The target is the tRNA-m1A22 methylase of Staphylococcus.

Target sequence: MILQSNIQTENLRQTLQQLNYEIIDEIIMEEKGHIYEIVVAEYSTQLIELSSDELKFGPKLLNNKNEYFIKKWQRELEALYHIKSKLNTEQHHQRLAQINDEIAVIERVL

Starting nanobody, numbered sequentially rather than by an antibody scheme: QVQLQESGGGLVQAGGSLRLSCAASGNTFILVVMGWYRQAPGKEREFVAAITRSGNTRYADSVKGRFTISRDNAKNTVYLQMNSLKPEDTAVYYCASLSGDYWGQGTQVTVSS

Computed backbone of the complex, before any changes:
Amino acid sequence: MILQSNIQTENLRQTLQQLNYEIIDEIIMEEKGHIYEIVVAEYSTQLIELSSDELKFGPKLLNNKNEYFIKKWQRELEALYHIKSKLNTEQHHQRLAQINDEIAVIERVL
Amino acid sequence: QVQLQESGGGLVQAGGSLRLSCAASGNTFILVVMGWYRQAPGKEREFVAAITRSGNTRYADSVKGRFTISRDNAKNTVYLQMNSLKPEDTAVYYCASLSGDYWGQGTQVTVSS
């Protein structure tokens, strides 16, 4: 089964895990300025468990971080920092904590 | 919100060296992965090198062993040391965020034989 996603591939991986599909390959690429992820999965008779990093970034992509992987996640960091710049600690402390946590997760894998 | 300015380009003989600099200003905290691209006349822009805030580096195969990328986070500056230059290295060199969202204006490097 070959699946293509350009948004929220984490949700796709969560669904594959819930359906007990093993991710056997992943491709990240750019076409006409848009980043796409392709997930290749097979049904498994064994339990499929992915870490939070594997769900977010892709178990196969984490092992082969090409230029498009870096491009995607640097774009996400720039977006998160932009949102962060619009918030203040007095009114948005919980949202700021969530943003900072997400930034830290992404920076850890780059 | 981020401005990038390259410097250090010029004319150099084959086998020579140049050092490019990229000064960043504005919201520089967003610049986690920075790098260099180049574009020769009539060709597509191509990746040259990248460096993360923590200092991890990546290089295109065509420049590996000859070019060195570095950065000074306190000065918000990224460098490209180019050694053993070849005529095929002739191009406009661009500093960029690896997102592709922020680019400098470019600096010309010309390598004569």

All structures and binding effects described here are computed, not measured.

Trial 1 changes F to S at position 29 in CDR1 and T to S at position 52 in CDR2, and the nanobody is predicted to bind far more tightly. F29 lies against target Y81, which S29 only grazes. Meanwhile, S52 forms a hydrogen bond to the backbone of target L110, a residue T52 hardly reaches. The new bond may outweigh the lost aromatic packing, although neither edit is tested alone. This design becomes the current lead.

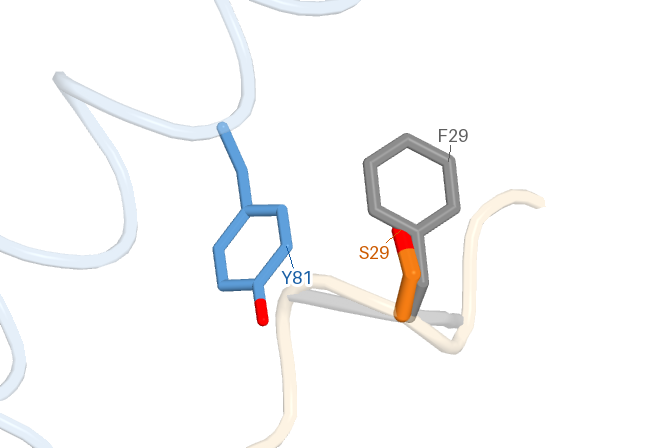
F to S at position 29 beside target Y81, with the old side chain in gray, the new one in orange and the target in blue. The close-ups each come from a single predicted structure, whose polar contacts are dashed; some don't hold up in repeat predictions, and the text doesn't count them.

Trial 2 combines R to P at position 53 in CDR2 with Y to T at position 102 in CDR3, a pair computed to be strongly unfavorable. In the current lead, R53 makes a salt bridge with target E107 and a hydrogen bond to target Y81, while Y102 rests on target E78. The variant cannot be placed reliably on the target, so its contacts are unknown. Lost charge, a stiffened loop or the missing ring could each contribute, and both edits are dropped.

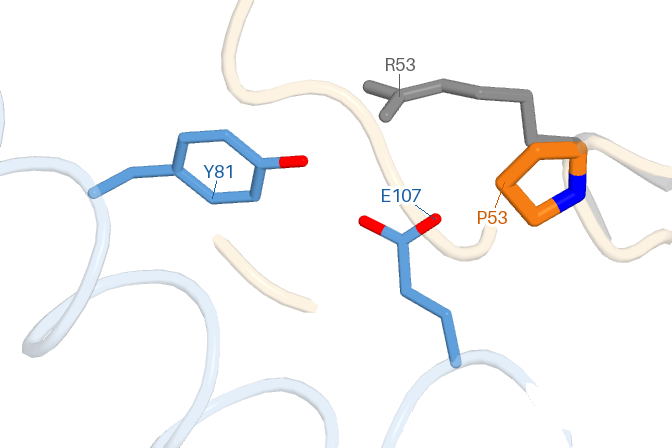
R to P at position 53, laid onto the earlier design's pose, with target Y81 and E107.

In trial 3, S to M at position 99 in CDR3 gives a design predicted to bind far more weakly. S99 fits against target Q74 and R75, bonding to R75 through its backbone and to target E78 through its hydroxyl. Methionine lacks that hydroxyl and may be too long for the space, though the variant yields no dependable pose to confirm this. Serine stays.

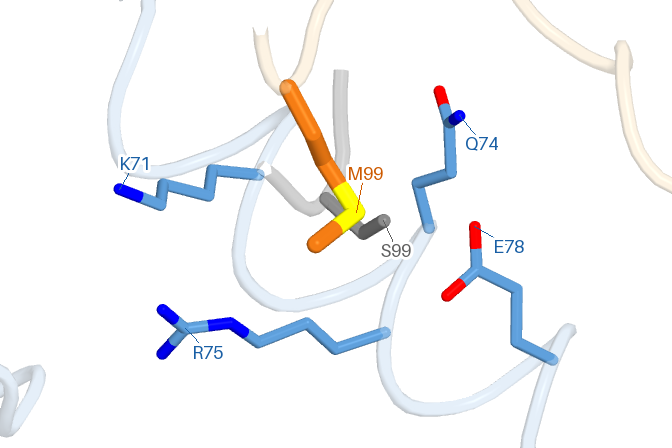
S to M at position 99, with target K71, Q74, R75 and E78.

Trial 4 changes R to Y at position 58 in CDR2 and is computed to be favorable. R58 touches target I70 and hydrogen bonds to the backbone of target K65. Y58 gives up the bond but packs against both residues. Elsewhere, framework residue F47 meets target E67, and binder S54 gains a hydrogen bond to the backbone of target L110. A ring probably suits the nonpolar surfaces of isoleucine and the lysine stem better than a flexible, positive side chain does. The edit joins the current lead.

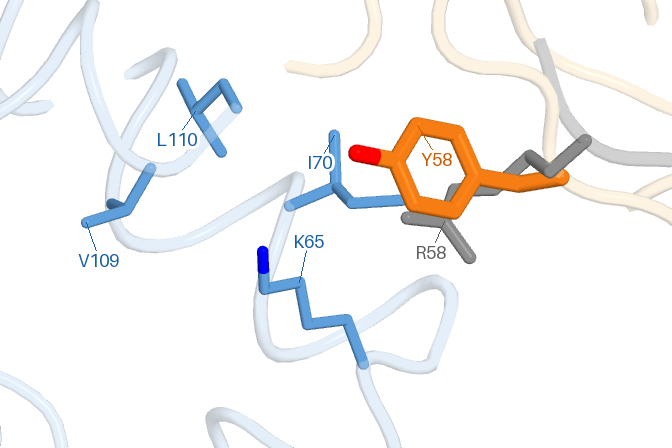
R to Y at position 58, with target K65, I70, V109 and L110.

Trial 5 makes two CDR3 edits, L to V at position 98 and S to P at position 99, and the result is predicted to bind much more weakly. No trustworthy pose emerges. Valine may be too short to reach target I70 as L98 does, while proline removes the hydroxyl that bonds to target E78 and restricts the backbone beside target R75. Neither edit is kept.

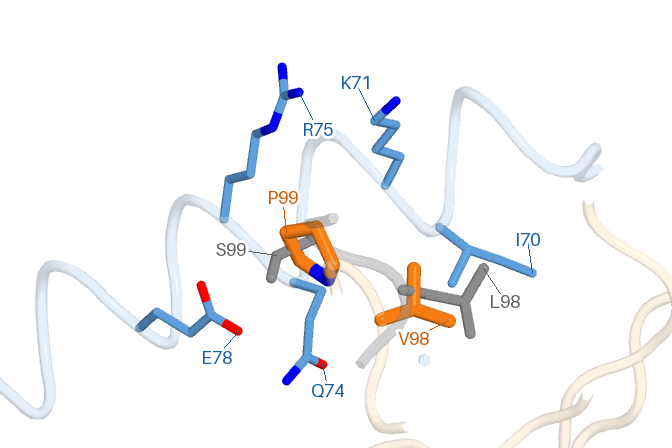
S to P at position 99 and L to V at position 98, with target I70, K71, Q74, R75 and E78.

Trial 6, S to A at position 99, is computed to be strongly unfavorable. A99 still sits against target Q74 and R75, but the hydrogen bonds to R75 and E78 disappear. Binder I30 and Y102 also lose their packing on target E78, and binder V32 loses its backbone bond to Q74. Since alanine is smaller than serine, crowding is an unlikely cause. The hydroxyl appears to organize this part of the interface, and S99 is retained.

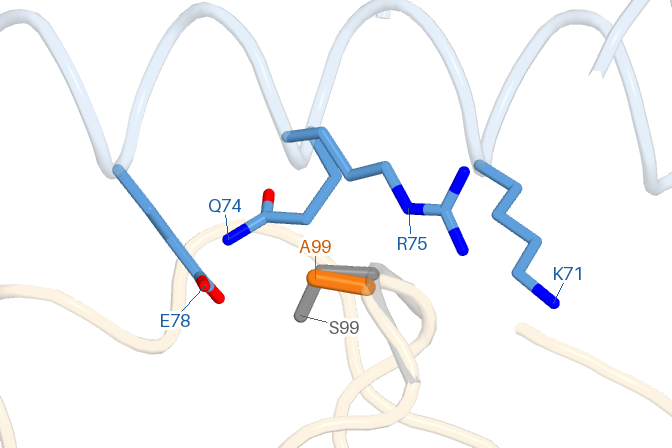
S to A at position 99, with target K71, Q74, R75 and E78.

With I to F at position 30 in CDR1 and L to M at position 98, the design in trial 7 is predicted to bind more tightly. F30 keeps the contacts of isoleucine, a backbone bond to target Q74 and packing on target E78 and Y81. M98 touches target I70 as leucine does but also reaches Q74, and binder S29 now settles against Y81. A broader ring and a longer, flexible chain may fill the interface more fully, though their contributions cannot be separated. Both edits enter the current lead.

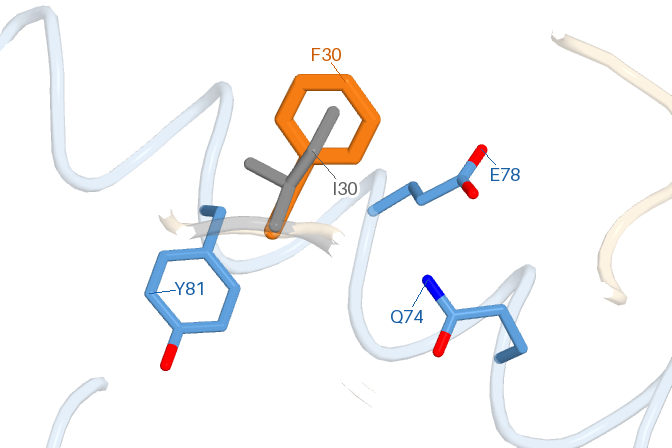
I to F at position 30, with target Q74, E78 and Y81.

Trial 8 changes S to Y at position 29 and is computed to be roughly neutral. Either residue lies against target Y81, and the variant loses the packing of binder S52 on target L110. A ring here seems to offer no net benefit, so the current lead keeps serine.

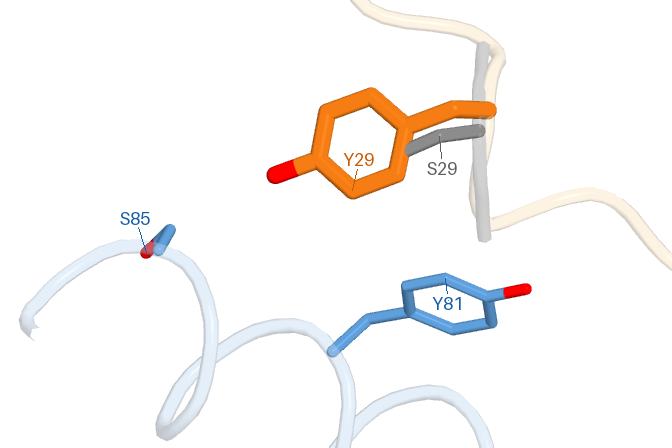
S to Y at position 29, with target Y81 and S85.

In trial 9, R to L at position 53 and S to W at position 54 leave the nanobody predicted to bind far more weakly. L53 loses the salt bridge to target E107 and finds no lasting partner. W54 packs on E107 and bonds to its backbone, replacing the bond from S54 to the backbone of target L110. Binder S29 and S52 lose their packing on the target, and binder S97 loses its hydrogen bond to target E78. The tryptophan contacts apparently cannot repay these losses, and the pair is discarded.

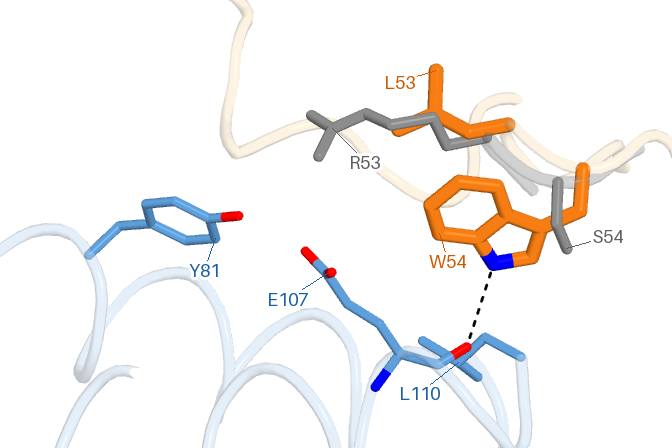
S to W at position 54 and R to L at position 53, with target Y81, E107 and L110.

Trial 10 pairs L to S at position 31 in CDR1 with R to K at position 53 and is computed to be highly unfavorable. Residue 31 only brushes target Q74 in either form. K53 keeps the positive charge, yet makes no stable contact with target E107. Binder V32 also loses its bond to Q74, and binder S52 its hold on target L110. The reach and forked tip of arginine may matter beyond charge, although the edit at 31 could also disturb CDR1. The current lead is unchanged.

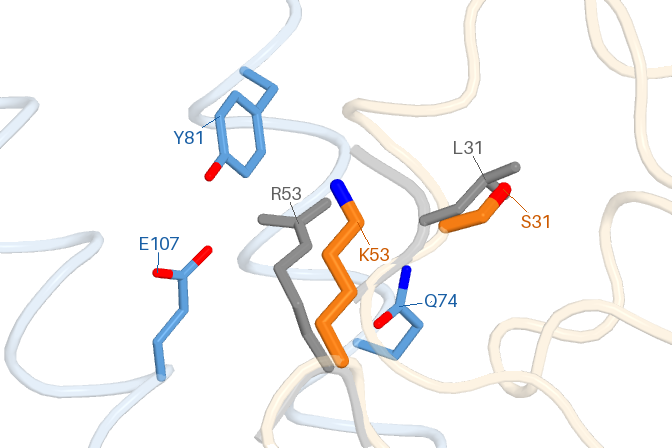
R to K at position 53 and L to S at position 31, with target Q74, Y81 and E107.

After D to N at position 101 in CDR3, the design in trial 11 is predicted to bind about as tightly as before. D101 places a negative charge near target E78, whereas neutral N101 hydrogen bonds to it. This looks like better chemistry, and the contacts do not explain why no gain follows. The edit is not carried forward.

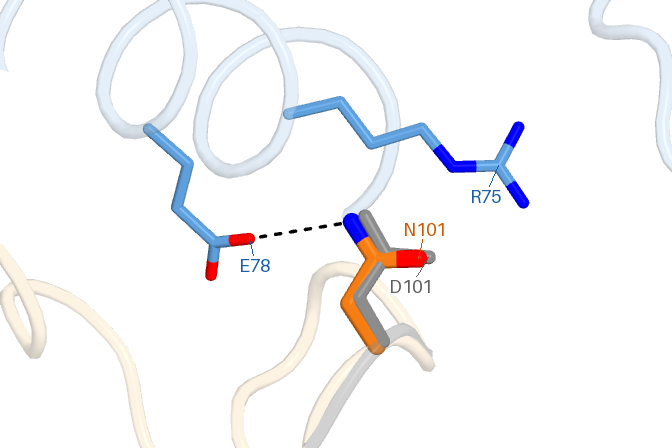
D to N at position 101, with target R75 and E78.

Trial 12 makes the reverse of an earlier edit, Y to R at position 58, and is computed to be unfavorable. Arginine still touches target I70 but does not pack on target K65. Target L110 also loses its packing with binder S52 and its bond to binder S54. Together with trial 4, this suggests that tyrosine helps seat CDR2 as a whole, and Y58 stays.

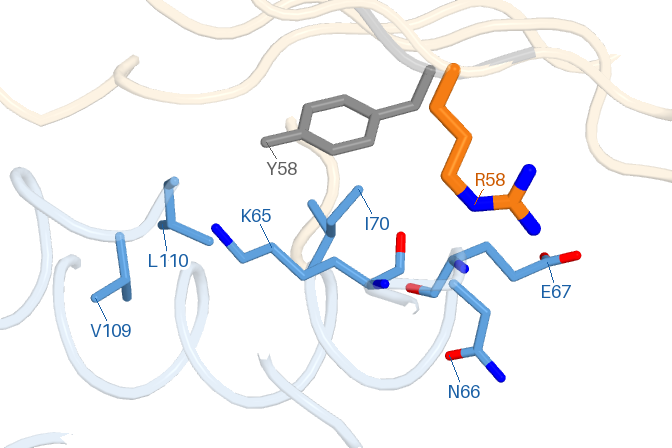
Y to R at position 58, with target residues including K65, I70 and L110.

Trial 13 introduces S to F at position 52 and Y to L at position 58, giving a design predicted to bind much more weakly. Its placement on the target is uncertain. Phenylalanine cannot reproduce the side-chain bond from S52 to the backbone of target L110 and may crowd that spot, while leucine may cover target K65 and I70 less well than tyrosine. Both edits are set aside.

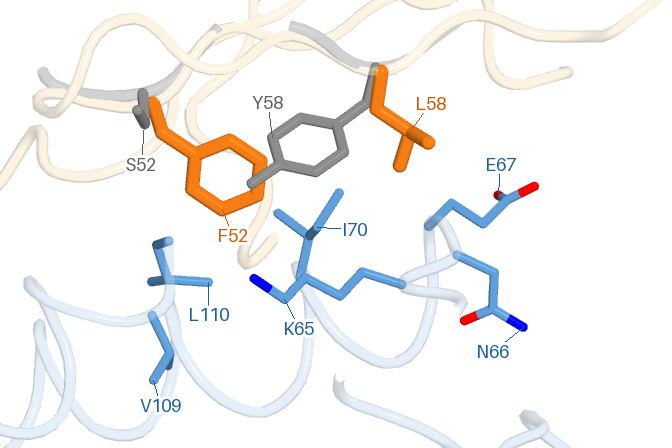
Y to L at position 58 and S to F at position 52, laid onto the earlier design's pose, with target residues including K65, I70 and L110.

In trial 14, F to Y at position 30 is computed to be unfavorable. Both residues bond through the backbone to target Q74 and lie against target E78 and Y81, so the contacts do not account for the difference. One possibility is that the added hydroxyl is partly buried without a partner. Phenylalanine remains.

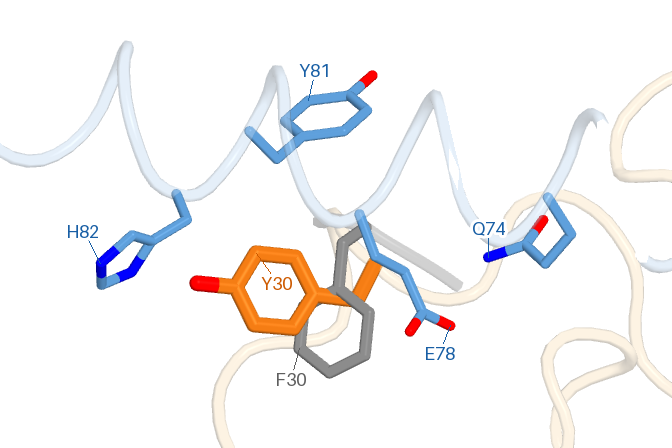
F to Y at position 30, with target Q74, E78, Y81 and H82.

Trial 15, D to K at position 101, leaves predicted binding essentially unchanged. The like-charge pairing with target E78 is gone, but K101 scarcely reaches that residue, and binder S29 loses its packing on target Y81. With negative, neutral and positive residues faring alike, charge at 101 seems to matter little. The current lead keeps D101.

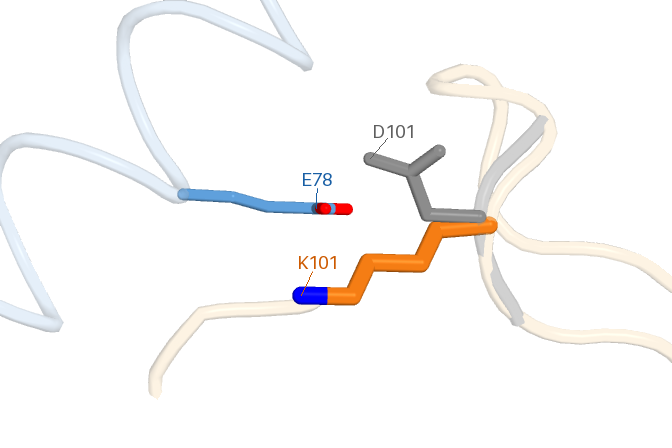
D to K at position 101, with target E78.

Trial 16 combines L to F at position 31 with S to E at position 99, and the variant is predicted to bind far more weakly. It has no reliable pose. L31 makes only glancing contact with target Q74, whereas glutamate at 99 would replace a hydrogen bond to target E78 with a larger group of like charge. That reading fits the other edits at 99, though F31 may contribute. Neither edit is adopted.

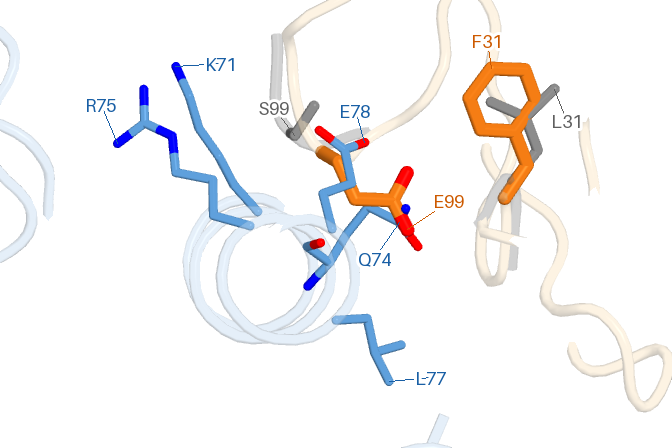
S to E at position 99 and L to F at position 31, laid onto the earlier design's pose, with target residues including Q74, R75 and E78.

Trial 17 changes V to N at position 32 in CDR1 and is computed to be unfavorable. N32 keeps the backbone bond to target Q74 and the contact with target L77 but no longer packs on target E107, and binder M98 loses its contact with Q74. A polar amide probably fits this site less well than compact, nonpolar valine, which is retained.

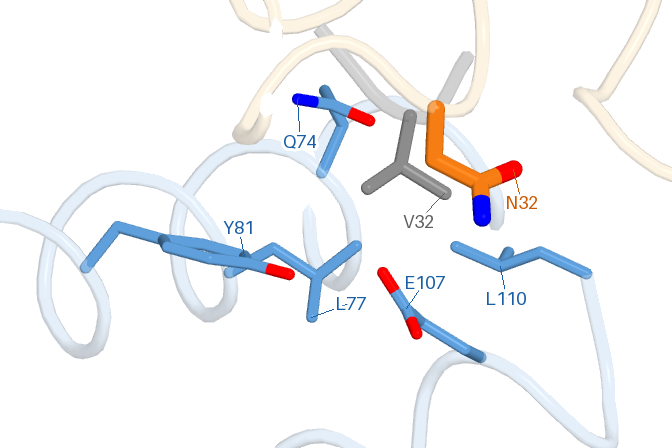
V to N at position 32, with target residues including Q74, L77 and E107.

The best design overall is the one from trial 7, predicted to bind far more tightly than the starting nanobody, with a confidently modelled interface. It carries F to S at position 29, I to F at position 30, T to S at position 52, R to Y at position 58 and L to M at position 98.

Final sequence: QVQLQESGGGLVQAGGSLRLSCAASGNTSFLVVMGWYRQAPGKEREFVAAISRSGNTYYADSVKGRFTISRDNAKNTVYLQMNSLKPEDTAVYYCASMSGDYWGQGTQVTVSS

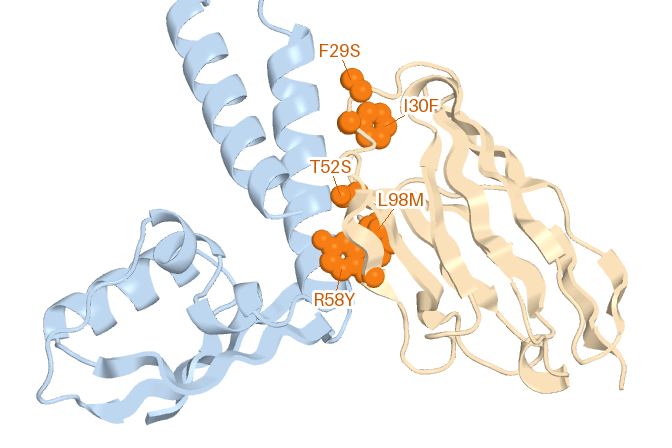
The final complex, with the target in pale blue, the binder in pale orange and the side chains that differ from the start as orange spheres.

The predictions favor a binder that covers the target's helical surface from I70 to Y81 while holding target E107 and L110. In CDR1, the backbones of residues 30, 32 and 33 bond to target Q74, and nonpolar side chains are preferred where tested: phenylalanine over tyrosine at 30, and valine over asparagine at 32. In CDR2, they favor tyrosine at 58 against target K65 and I70. On the evidence of paired edits, they also favor arginine at 53 for target E107 and small hydrogen-bonding residues at 52 and 54 for the backbone of target L110. In CDR3, the clearest preference is serine at 99, bonded to target R75 and E78, with methionine accommodated beside it at 98.

Binder position 29 accepts serine or tyrosine, and position 101 tolerates either charge. The changes the predictions discourage are replacing S99, giving up R53, adding bulk at 52 or 54, returning to arginine at 58, and adding polar groups at 30 or 32.